Sequence changes in a minibinder modelled against bacterial endonuclease V

The starting design was a 90-residue minibinder that lay against an arginine-rich face of bacterial endonuclease V, a DNA repair enzyme. All structures and binding outcomes described here were predicted by computer, and none was measured.

Target sequence: MEPWPATPEELEAVQRKLASEAPPPWRSGSVRSVAGCFVCFPRGYGGAGVAGDPGWAAAAWVLDGKLAAVVTVGGKADAAYEPGLLGLREGPLLESAVRALPGSPEVLIVNATGRDHPRRAGLALHMGVRLGLVTVGVTDRPLLAEGPLPLDERGAASPLSIGGELIGYWVRTRRGTRPLAVHAAWRTDPEAAVAVVLATTGASRTPEPLREARRAAREMRSGSPSRSGT

Starting design: MKKEKQKLKIVIDIYDKGKEIKAIQYVDVYPREPENQYNNENIFSQNDADDIVVDVQEAVKKKLKELYPDKESIESEIIYKTYIIKEGEE

Predicted complex (target, then binder):
């Protein structure tokens, strides 16, 4: 497997190549096999972090509405966070977690943008290309895209656009909660991304595969030794 | 003396409806402006609130089933009373 890009310049070059790709759209009769992935870092850091930070990643696989597997991996971040360059910090750990799953999910939900990105190649899209998986991005806010908030009803959606081009949706997954930004990514159009998100949300605002991955990553972090220098 | 700012409030109303018990969880989430980063976990977030709310619902349901094993059902509902619709900064 080729290494992840190691510098901003290397990642930007990859992002420009990915932005030009137009893969066949994913078509499925059902959304039954969905994983989520998540990575977290030490609490207490104010700001973007640094290269060498410990990181804890997880992937959770929901098959036919049931949690089929949860895997966790530990490692180190190769970079600080920088907008538009999330892959430098998170990509390697997220990939490791997903590859540790006991099988191949049909769709992967990534806590990142897709085409809503300075070079139209956010981490959700990049992950899909590297893993050969259909992907959807889910974030709390769009990065560059703009659009109105949806009605306060489960399933309500409002377009997110860059320069008039539809690239995703605000989606109200649960009445009374703040909506999610839902991103088309690798082999998904915006409508397919919404369908995946709504099919995988229940009691929580967050899609269950992503929520379970987040829980597992945070649990692994909590079980890790402190760096306080004791 | 400084006053603490409330970040999450949960009120649980429990109704005995004869053959069932209904628990309604009213939730107020007070948003906090995040720093310029997606994964800054030093700030209480909507995701943190959602995780707490779901776990509380499950714990309440479990306990009610233990206390009232003869009820036909234990129903629960989560109602978020407050959320922020942002047009920009306030």
């Amino acid at each position: 497997m080729e290494p992840w890009p190691a510098t901003p310049e290397e990642l930007e070059a990859v992002q420009r190549k990915l932005a030009s790709e137009a893969p066949p759209p994913w078509r499925s009769g059902s959304v039954r096999s969905v994983a989520g992935c998540f990575v977290c870092f030490p609490r207490g850091y104010g700001g973007a972090g640094v290269a060498g930070d410990p990181g804890w990643a997880a992937a959770a696989w929901v098959l036919d509405g049931k949690l089929a597997a949860v895997v966790t991996v530990g490692g180190k971040a190769d970079a600080a966070y920088e907008p538009g360059l999330l892959g430098l910090r998170e990509g390697p750990l997220l990939e490791s977690a997903v590859r540790a799953l006991p099988g191949s999910p049909e769709v992967l939900i990534v806590n990142a943008t897709g085409r809503d990105h300075p070079r139209r190649a956010g981490l959700a899209l990049h992950m899909g290309v590297r893993l050969g998986l259909v992907t959807v991005g889910v974030t709390d806010r769009p990065l560059l895209a703009e659009g109105p908030l949806p009605l306060d009803e489960r399933g309500a959606a409002s377009p997110l656009s860059i320069g008039g081009e539809l690239i995703g949706y605000w989606v109200r997954t649960r009445r009374g909660t703040r909506p999610l930004a839902v991103h088309a990514a690798w082999r998904t159009d915006p409508e397919a991304a919404v369908a995946v998100v709504l099919a995988t949300t229940g009691a929580s605002r967050t899609p269950e595969p992503l929520r379970e991955a987040r829980r597992a990553a945070r649990e692994m972090r909590s079980g890790s030794p402190s760096r306080s220098g004791t | 003396m400084k006053k603490e700012k409330q970040k999450l409030k949960i009120v649980i109303d429990i109704y005995d409806k004869g053959k069932e018990i209904k628990a309604i969880q009213y939730v107020d989430v007070y948003p906090r402006e995040p720093e310029n980063q997606y994964n800054n976990e030093n700030i209480f977030s909507q995701n943190d609130a959602d995780d707490i709310v779901v776990d509380v619902q499950e714990a309440v349901k479990k306990k009610l089933k233990e206390l009232y094993p003869d009820k036909e059902s234990i129903e629960s509902e989560i109602i978020y009373k407050t959320y922020i619709i942002k047009e920009g900064e306030e």

The binder's first helix presented D48, D50, D51 and D55 to target arginines R205, R211, R214, R215 and R218. In the preceding loop, binder Q37 and Y38 rested on target Y81, while E41 and N42 met the target loop from R43 to Y45. The binder's third strand ran beside target residues R174 to T177. Each step modified the parent sequence, meaning the best design up to that point.

1. Together, N39V, E41K and D55P probably left the binder holding the target less tightly. No reliable pose emerged. Binder N39 had only grazed target E90, but E41 had formed salt bridges with target R218 and R221, and D55 with R215. A lysine facing arginines and a proline within a helix were both plausible liabilities, although their effects could not be separated.

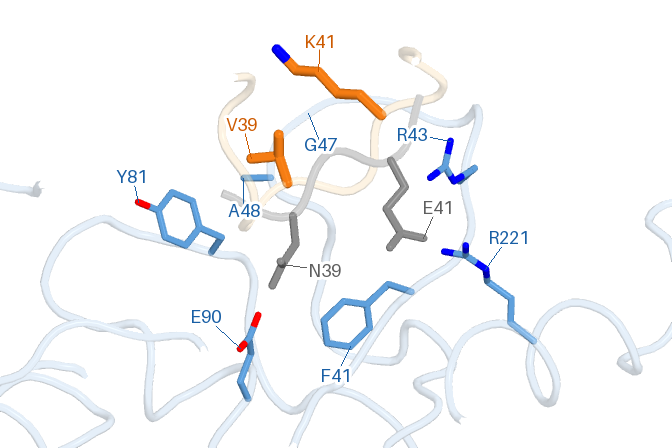
Binder changes E41K and N39V near target R43, Y81, E90 and R221, with old side chains in gray, new ones in orange and target residues in blue. Here and below, any dashes link polar atoms that lie close in one sampled model; the description keeps to bonds found in a majority of the models.

2. For N42D, the predicted binding outlook was positive. In the binder loop, asparagine had hydrogen-bonded to the backbone of target G44 and Y45, whereas aspartate kept only the G44 bond. Elsewhere, binder Q46 gained a bond to the target R178 backbone, and D50 exchanged its R205 salt bridge for a bond to S204. These adjustments, or the extra negative charge near a basic surface, may explain the gain. N42D was carried forward.

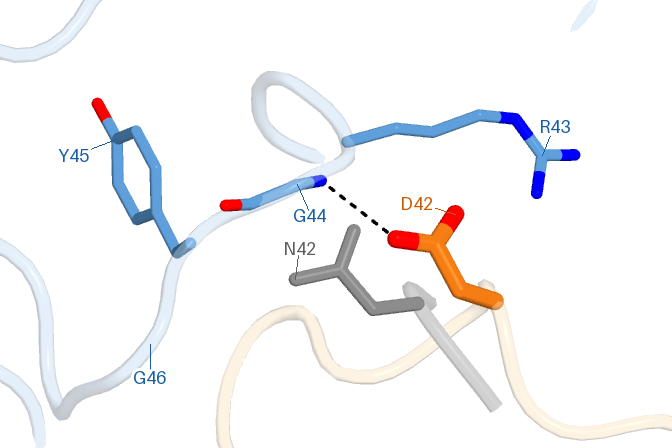
Binder change N42D beside target R43, G44, Y45 and G46.

3. The N36G variant was predicted to be a weaker binder than its parent. Neither residue at this loop position touched the target consistently, so direct contacts offered no explanation. Binder D50 regained its salt bridge with target R205, but Q46 lost its hold on T177 and R178, and N47 its bond to T206. A more flexible loop may have unsettled the neighbouring helix.

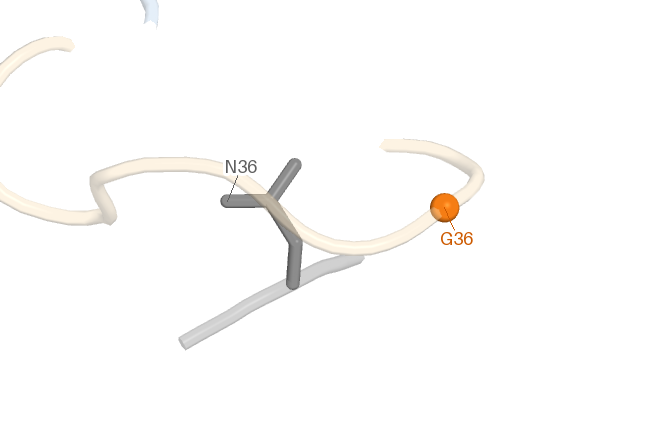
Binder change N36G, with the old binder overlaid on the new pose and no target residue near enough to draw.

4. With T82Y, predicted binding deteriorated sharply. The threonine, on the binder's third strand, had hydrogen-bonded to the backbone of target G176, and the variant could not be placed with confidence. Tyrosine carries its hydroxyl much farther from the main chain and was probably too large for so close an approach.

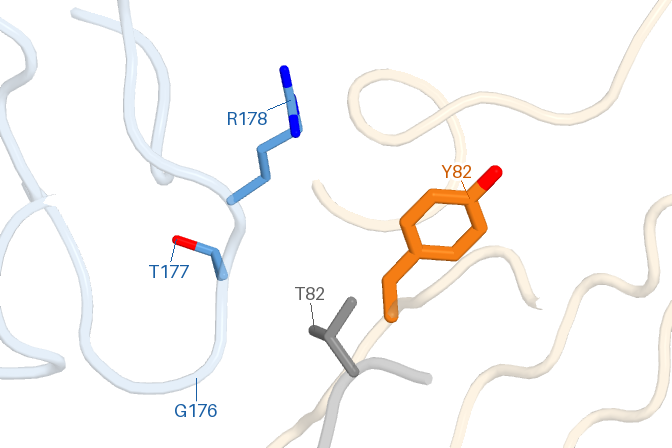
Binder change T82Y beside target G176, T177 and R178.

5. Y38S probably made binding much weaker. The tyrosine in the binder loop had packed against target G47, A48 and Y81, of which serine reached only Y81. Binder N39 gained a hydrogen bond to target E90, while D51 and D55 lost salt bridges with R211. The aromatic ring seemed to fill a space that a small polar side chain could not.

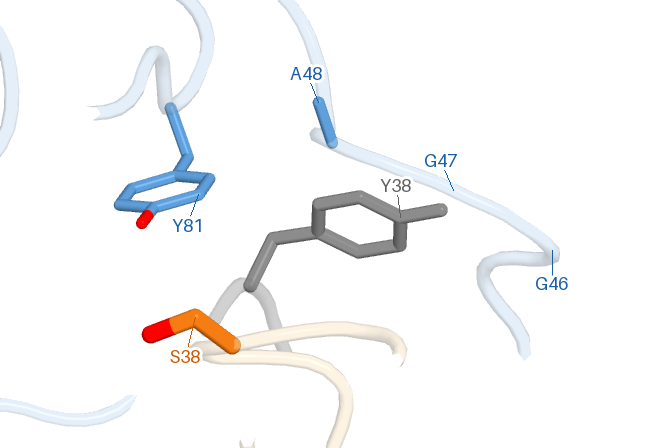
Binder change Y38S near target G46, G47, A48 and Y81.

6. For Y80F, the computed outlook was strongly negative. Binder Y80, on the third strand, had lain against target R174, G176 and T177, and phenylalanine gave no dependable pose. Since only the hydroxyl was removed, that group apparently mattered, although the parent's packing contacts did not reveal why.

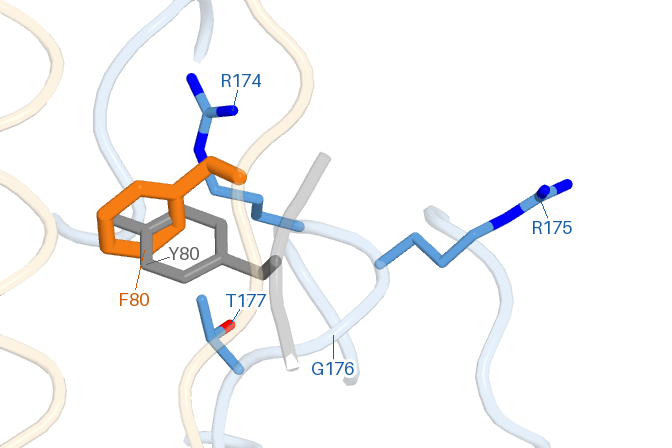
Binder change Y80F, overlaid on the parent's pose, beside target R174, R175, G176 and T177.

7. As a variant of the parent sequence, D51T was predicted to bind far more weakly. The aspartate had projected from the first helix to form salt bridges with target R211 and R214, and without it the complex became uncertain. Threonine is uncharged and less comfortable in helices, and the missing carboxylate was the likeliest cause.

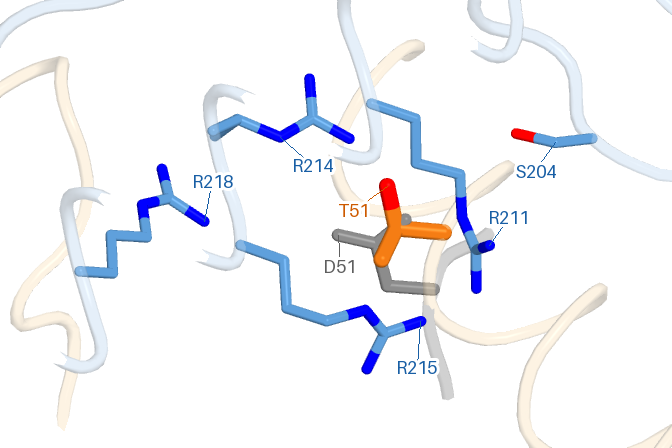
Binder change D51T, overlaid on the parent's pose, facing target R211, R214, R215 and R218.

8. When Q37W, Y38P and D48S were combined, modelled binding fell steeply. Binder Q37 had packed on target Y81, Y38 on G47, A48 and Y81, and D48 had paired with R218. The variant had no trustworthy pose. Losing the ring at position 38 could have been enough, given step 5, but the other changes may have contributed.

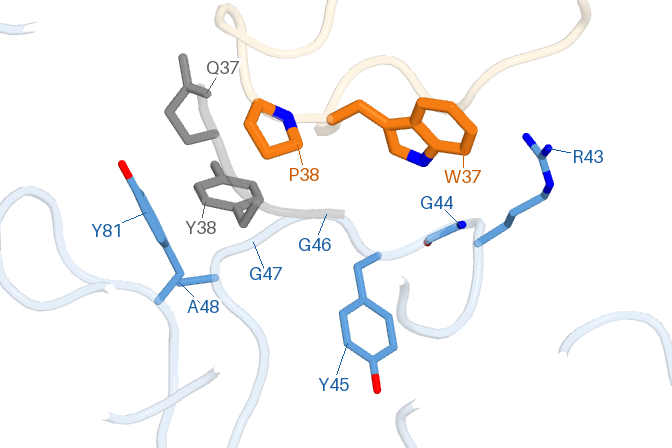
Binder changes Q37W and Y38P, overlaid on the parent's pose, near target G47, A48 and Y81.

9. Q37D, D50E and S73N together probably tightened binding. Binder position 37 traded packing on target Y81 for a salt bridge with R141. At position 50, aspartate had paired with target R174, whereas the longer glutamate paired with R205 and R214 and hydrogen-bonded to T206. Position 73 made no lasting contact in either form. Binder Y38 also gained a backbone bond to target G47 and packing on L86 and R89, though D51 lost R211. Better placement of negative charge was a reasonable explanation, but no change was tested alone. All three were carried forward.

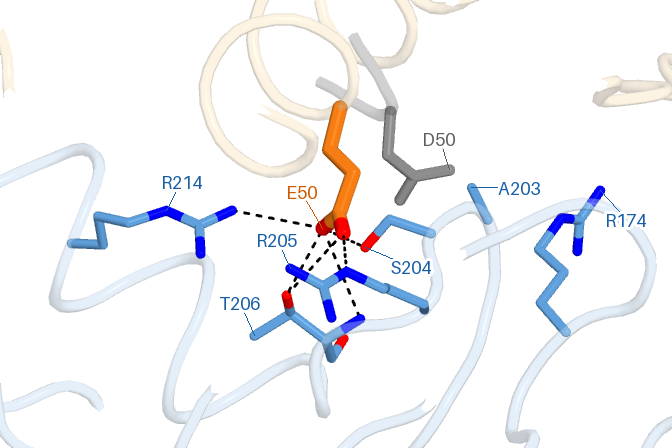
Binder change D50E among target R174, S204, R205, T206 and R214.

10. For E41N, Q46E and I84N, the predicted outlook was negative. Binder E41 had formed salt bridges with target R43, R218 and R221, whereas asparagine merely brushed that region. E46 paired with target R178 in place of glutamine's backbone bond and packing, and position 84 lost its faint contact with R178. The pose shifted, bringing binder R32 and P34 against R178. Removing the charge at position 41 was a plausible, unproven cause.

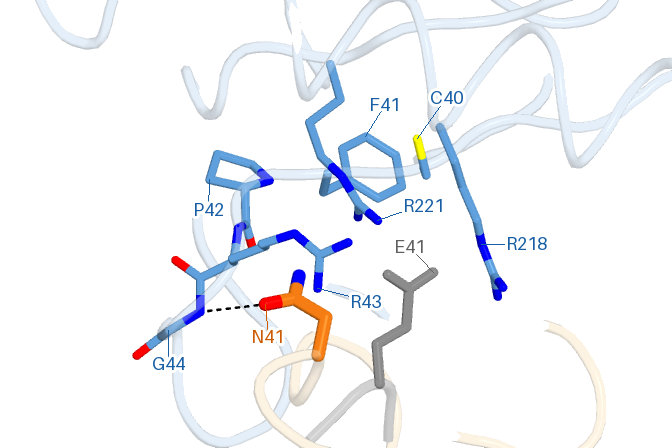
Binder change E41N near target F41, R43, R218 and R221.

11. The D48T variant was predicted to bind about as well as its parent, which was retained. This helix position lost its salt bridge with target R218, and threonine found no stable partner. Binder E41, already paired with R218, now also packed against it, which may have compensated. Not every salt bridge, it appeared, was needed.

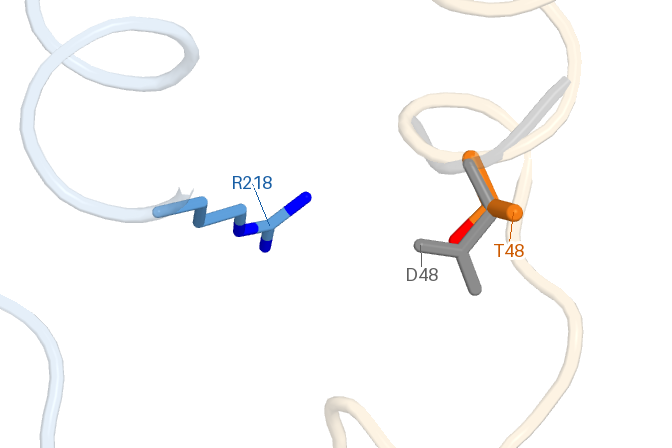
Binder change D48T beside target R218.

12. With E58L, predicted binding worsened greatly. The glutamate, farther along the first helix, had formed a salt bridge with target R215, while leucine made no sustained contact. Binder Y38 also lost contacts with target G47 and R89, and Q46 with T177. A hydrophobic side chain seemed ill suited to this charged edge, and its effect may have spread across the interface.

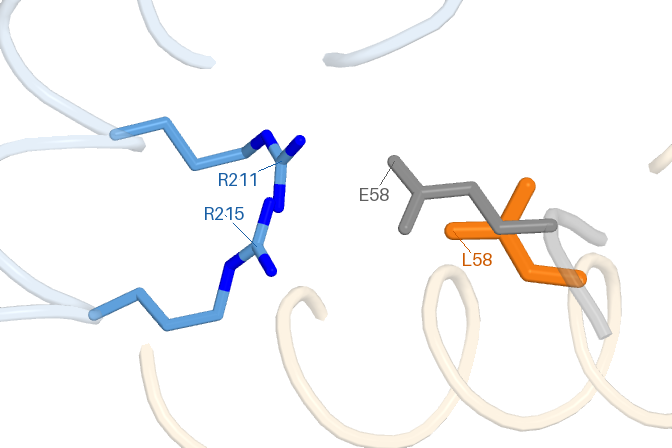
Binder change E58L near target R211 and R215.

13. P31A, I78M and Y80K probably left the binder far less tightly bound. Binder position 31 lost a marginal contact with target R178, and position 78 its backbone bond to R174. Y80 had packed on target R174, G176 and T177 and hydrogen-bonded to the A203 backbone, but lysine touched only T177. That bond suggested a role for the hydroxyl removed in step 6, although the loss here could not be assigned to Y80K alone.

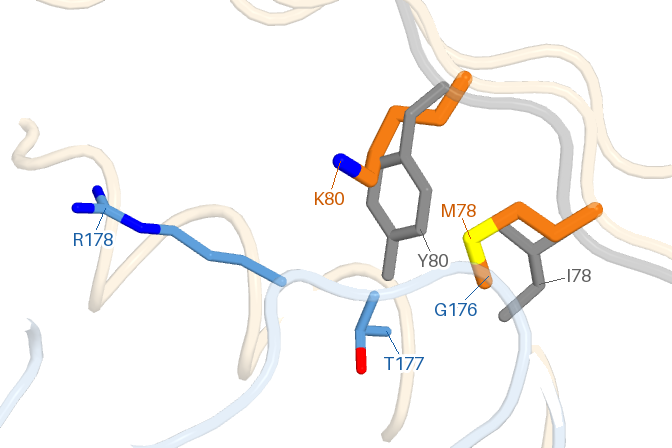
Binder changes Y80K and I78M, with the old binder overlaid on the new pose, near target G176, T177 and R178.

14. For N36G, now made in the parent from step 9, the computed outlook was positive. Asparagine had skimmed target G46, G47 and R141, and glycine only skimmed R141 and L143. The surrounding loop rearranged: binder P34 packed on target D140, and D37 hydrogen-bonded to Y81 and packed on L143, while Y38 gave up contacts with G47, L86 and E90. The contrast with step 3 suggested that glycine's flexibility helped only in the newer background, perhaps because D37 was now beside it. N36G was carried forward.

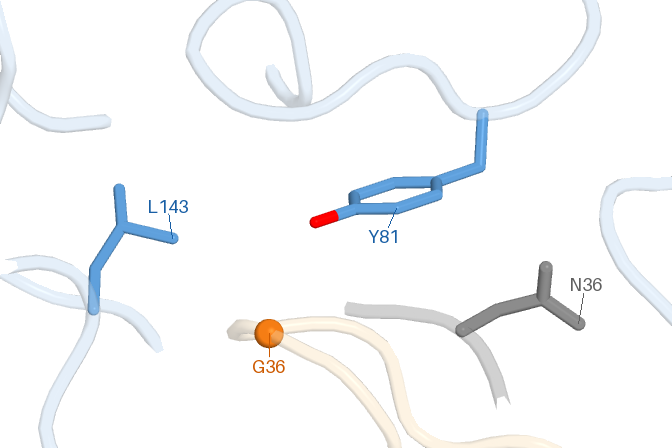
Binder change N36G, with the old binder overlaid on the new pose, near target Y81 and L143.

15. The Q46L variant was predicted to be a weaker binder. Leucine, in the first helix, still packed against target R178 and R205, but lost glutamine's contact with T177 and its hydrogen bond to the R178 backbone. Binder N47 also lost its bond to target D140. The site apparently rewarded a polar amide as well as packing.

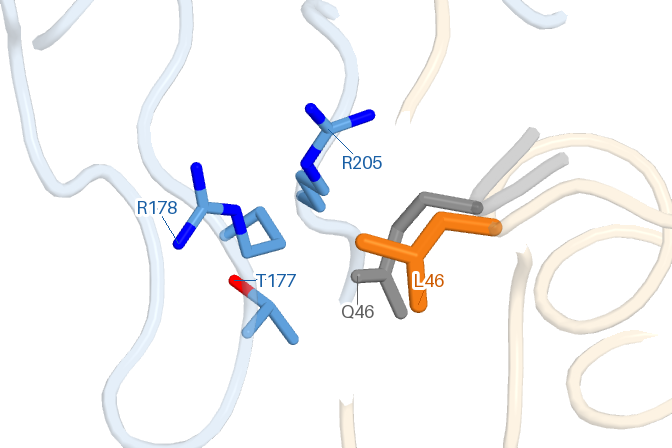
Binder change Q46L among target T177, R178 and R205.

16. With G36N, N47D and E50D, expected binding declined severely, and no convincing pose was found. Binder G36 had been at the fringe of the interface, but N47 had hydrogen-bonded to target D140, R205 and R214, and E50 had engaged R205, T206, R211 and R214. Aspartate at position 47 may have been repelled by D140, although the two reversions could also have been responsible.

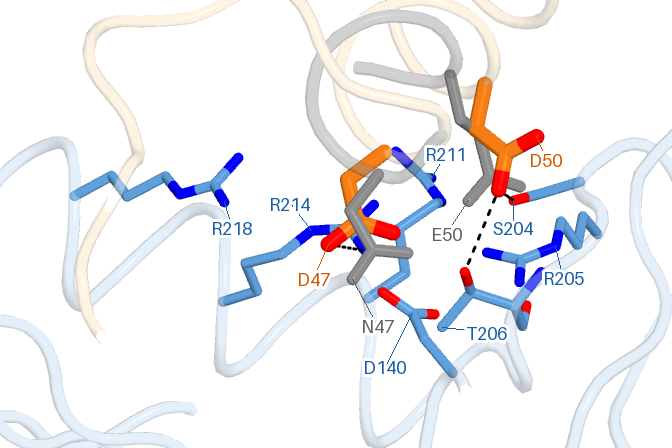
Binder changes E50D and N47D among target D140, R205, T206, R211 and R214.

17. N47H, E50G and I84M probably weakened binding greatly. The variant's position on the target was unresolved. Histidine replaced the compact amide that linked target D140, R205 and R214, glycine removed the carboxylate paired with R214, and methionine replaced an isoleucine resting on R178. Disruption of the polar network at binder positions 47 and 50 seemed likely, but the three effects were not isolated.

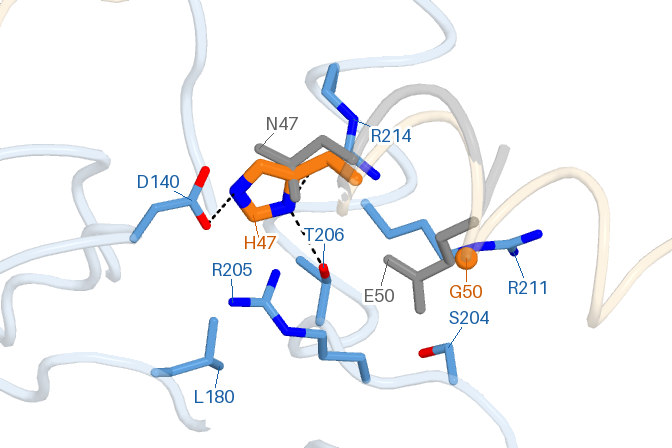
Binder changes N47H and E50G among target D140, R205, T206, R211 and R214.

The best design overall came from step 14 and carried N36G, Q37D, N42D, D50E and S73N. Its interface was modelled with confidence, and it was predicted to bind far better than the starting design.

Final design: MKKEKQKLKIVIDIYDKGKEIKAIQYVDVYPREPEGDYNNEDIFSQNDAEDIVVDVQEAVKKKLKELYPDKENIESEIIYKTYIIKEGEE

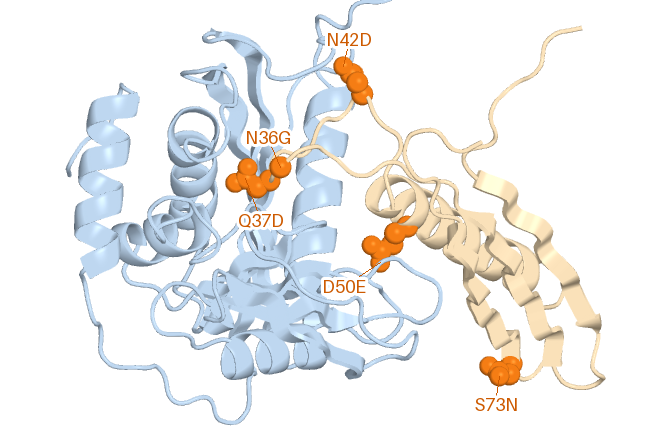
The whole final complex, with the target in pale blue, the binder in pale orange and side chains that differ from the start as orange spheres.

Taken together, the predictions favored an acidic binder helix facing the target's arginines. Binder D51 near R214 and E58 near R215 had the clearest support, although the E58 salt bridge was not a steady feature of the final model. E50 and D55 added to this face, while D48 could give way to threonine. Neutral amides appeared to suit Q46, at the target R178 backbone, and N47, between D140 and the arginines.

In the binder loop, the predictions favored a large ring at Y38 against target Y81, aspartate at position 42 beside the G44 backbone and, less certainly, acids at 37 and 41. Glycine at 36 helped only after the changes of step 9. Along target R174 to R178, the binder's third strand was best served by tyrosine, with its hydroxyl, at position 80 and a small hydrogen-bonding threonine at 82. The models argued against removing the key carboxylates, shrinking Y38, enlarging T82 or placing leucine at 46 or 58, and, from combined changes only, against introducing lysine or proline at the interface.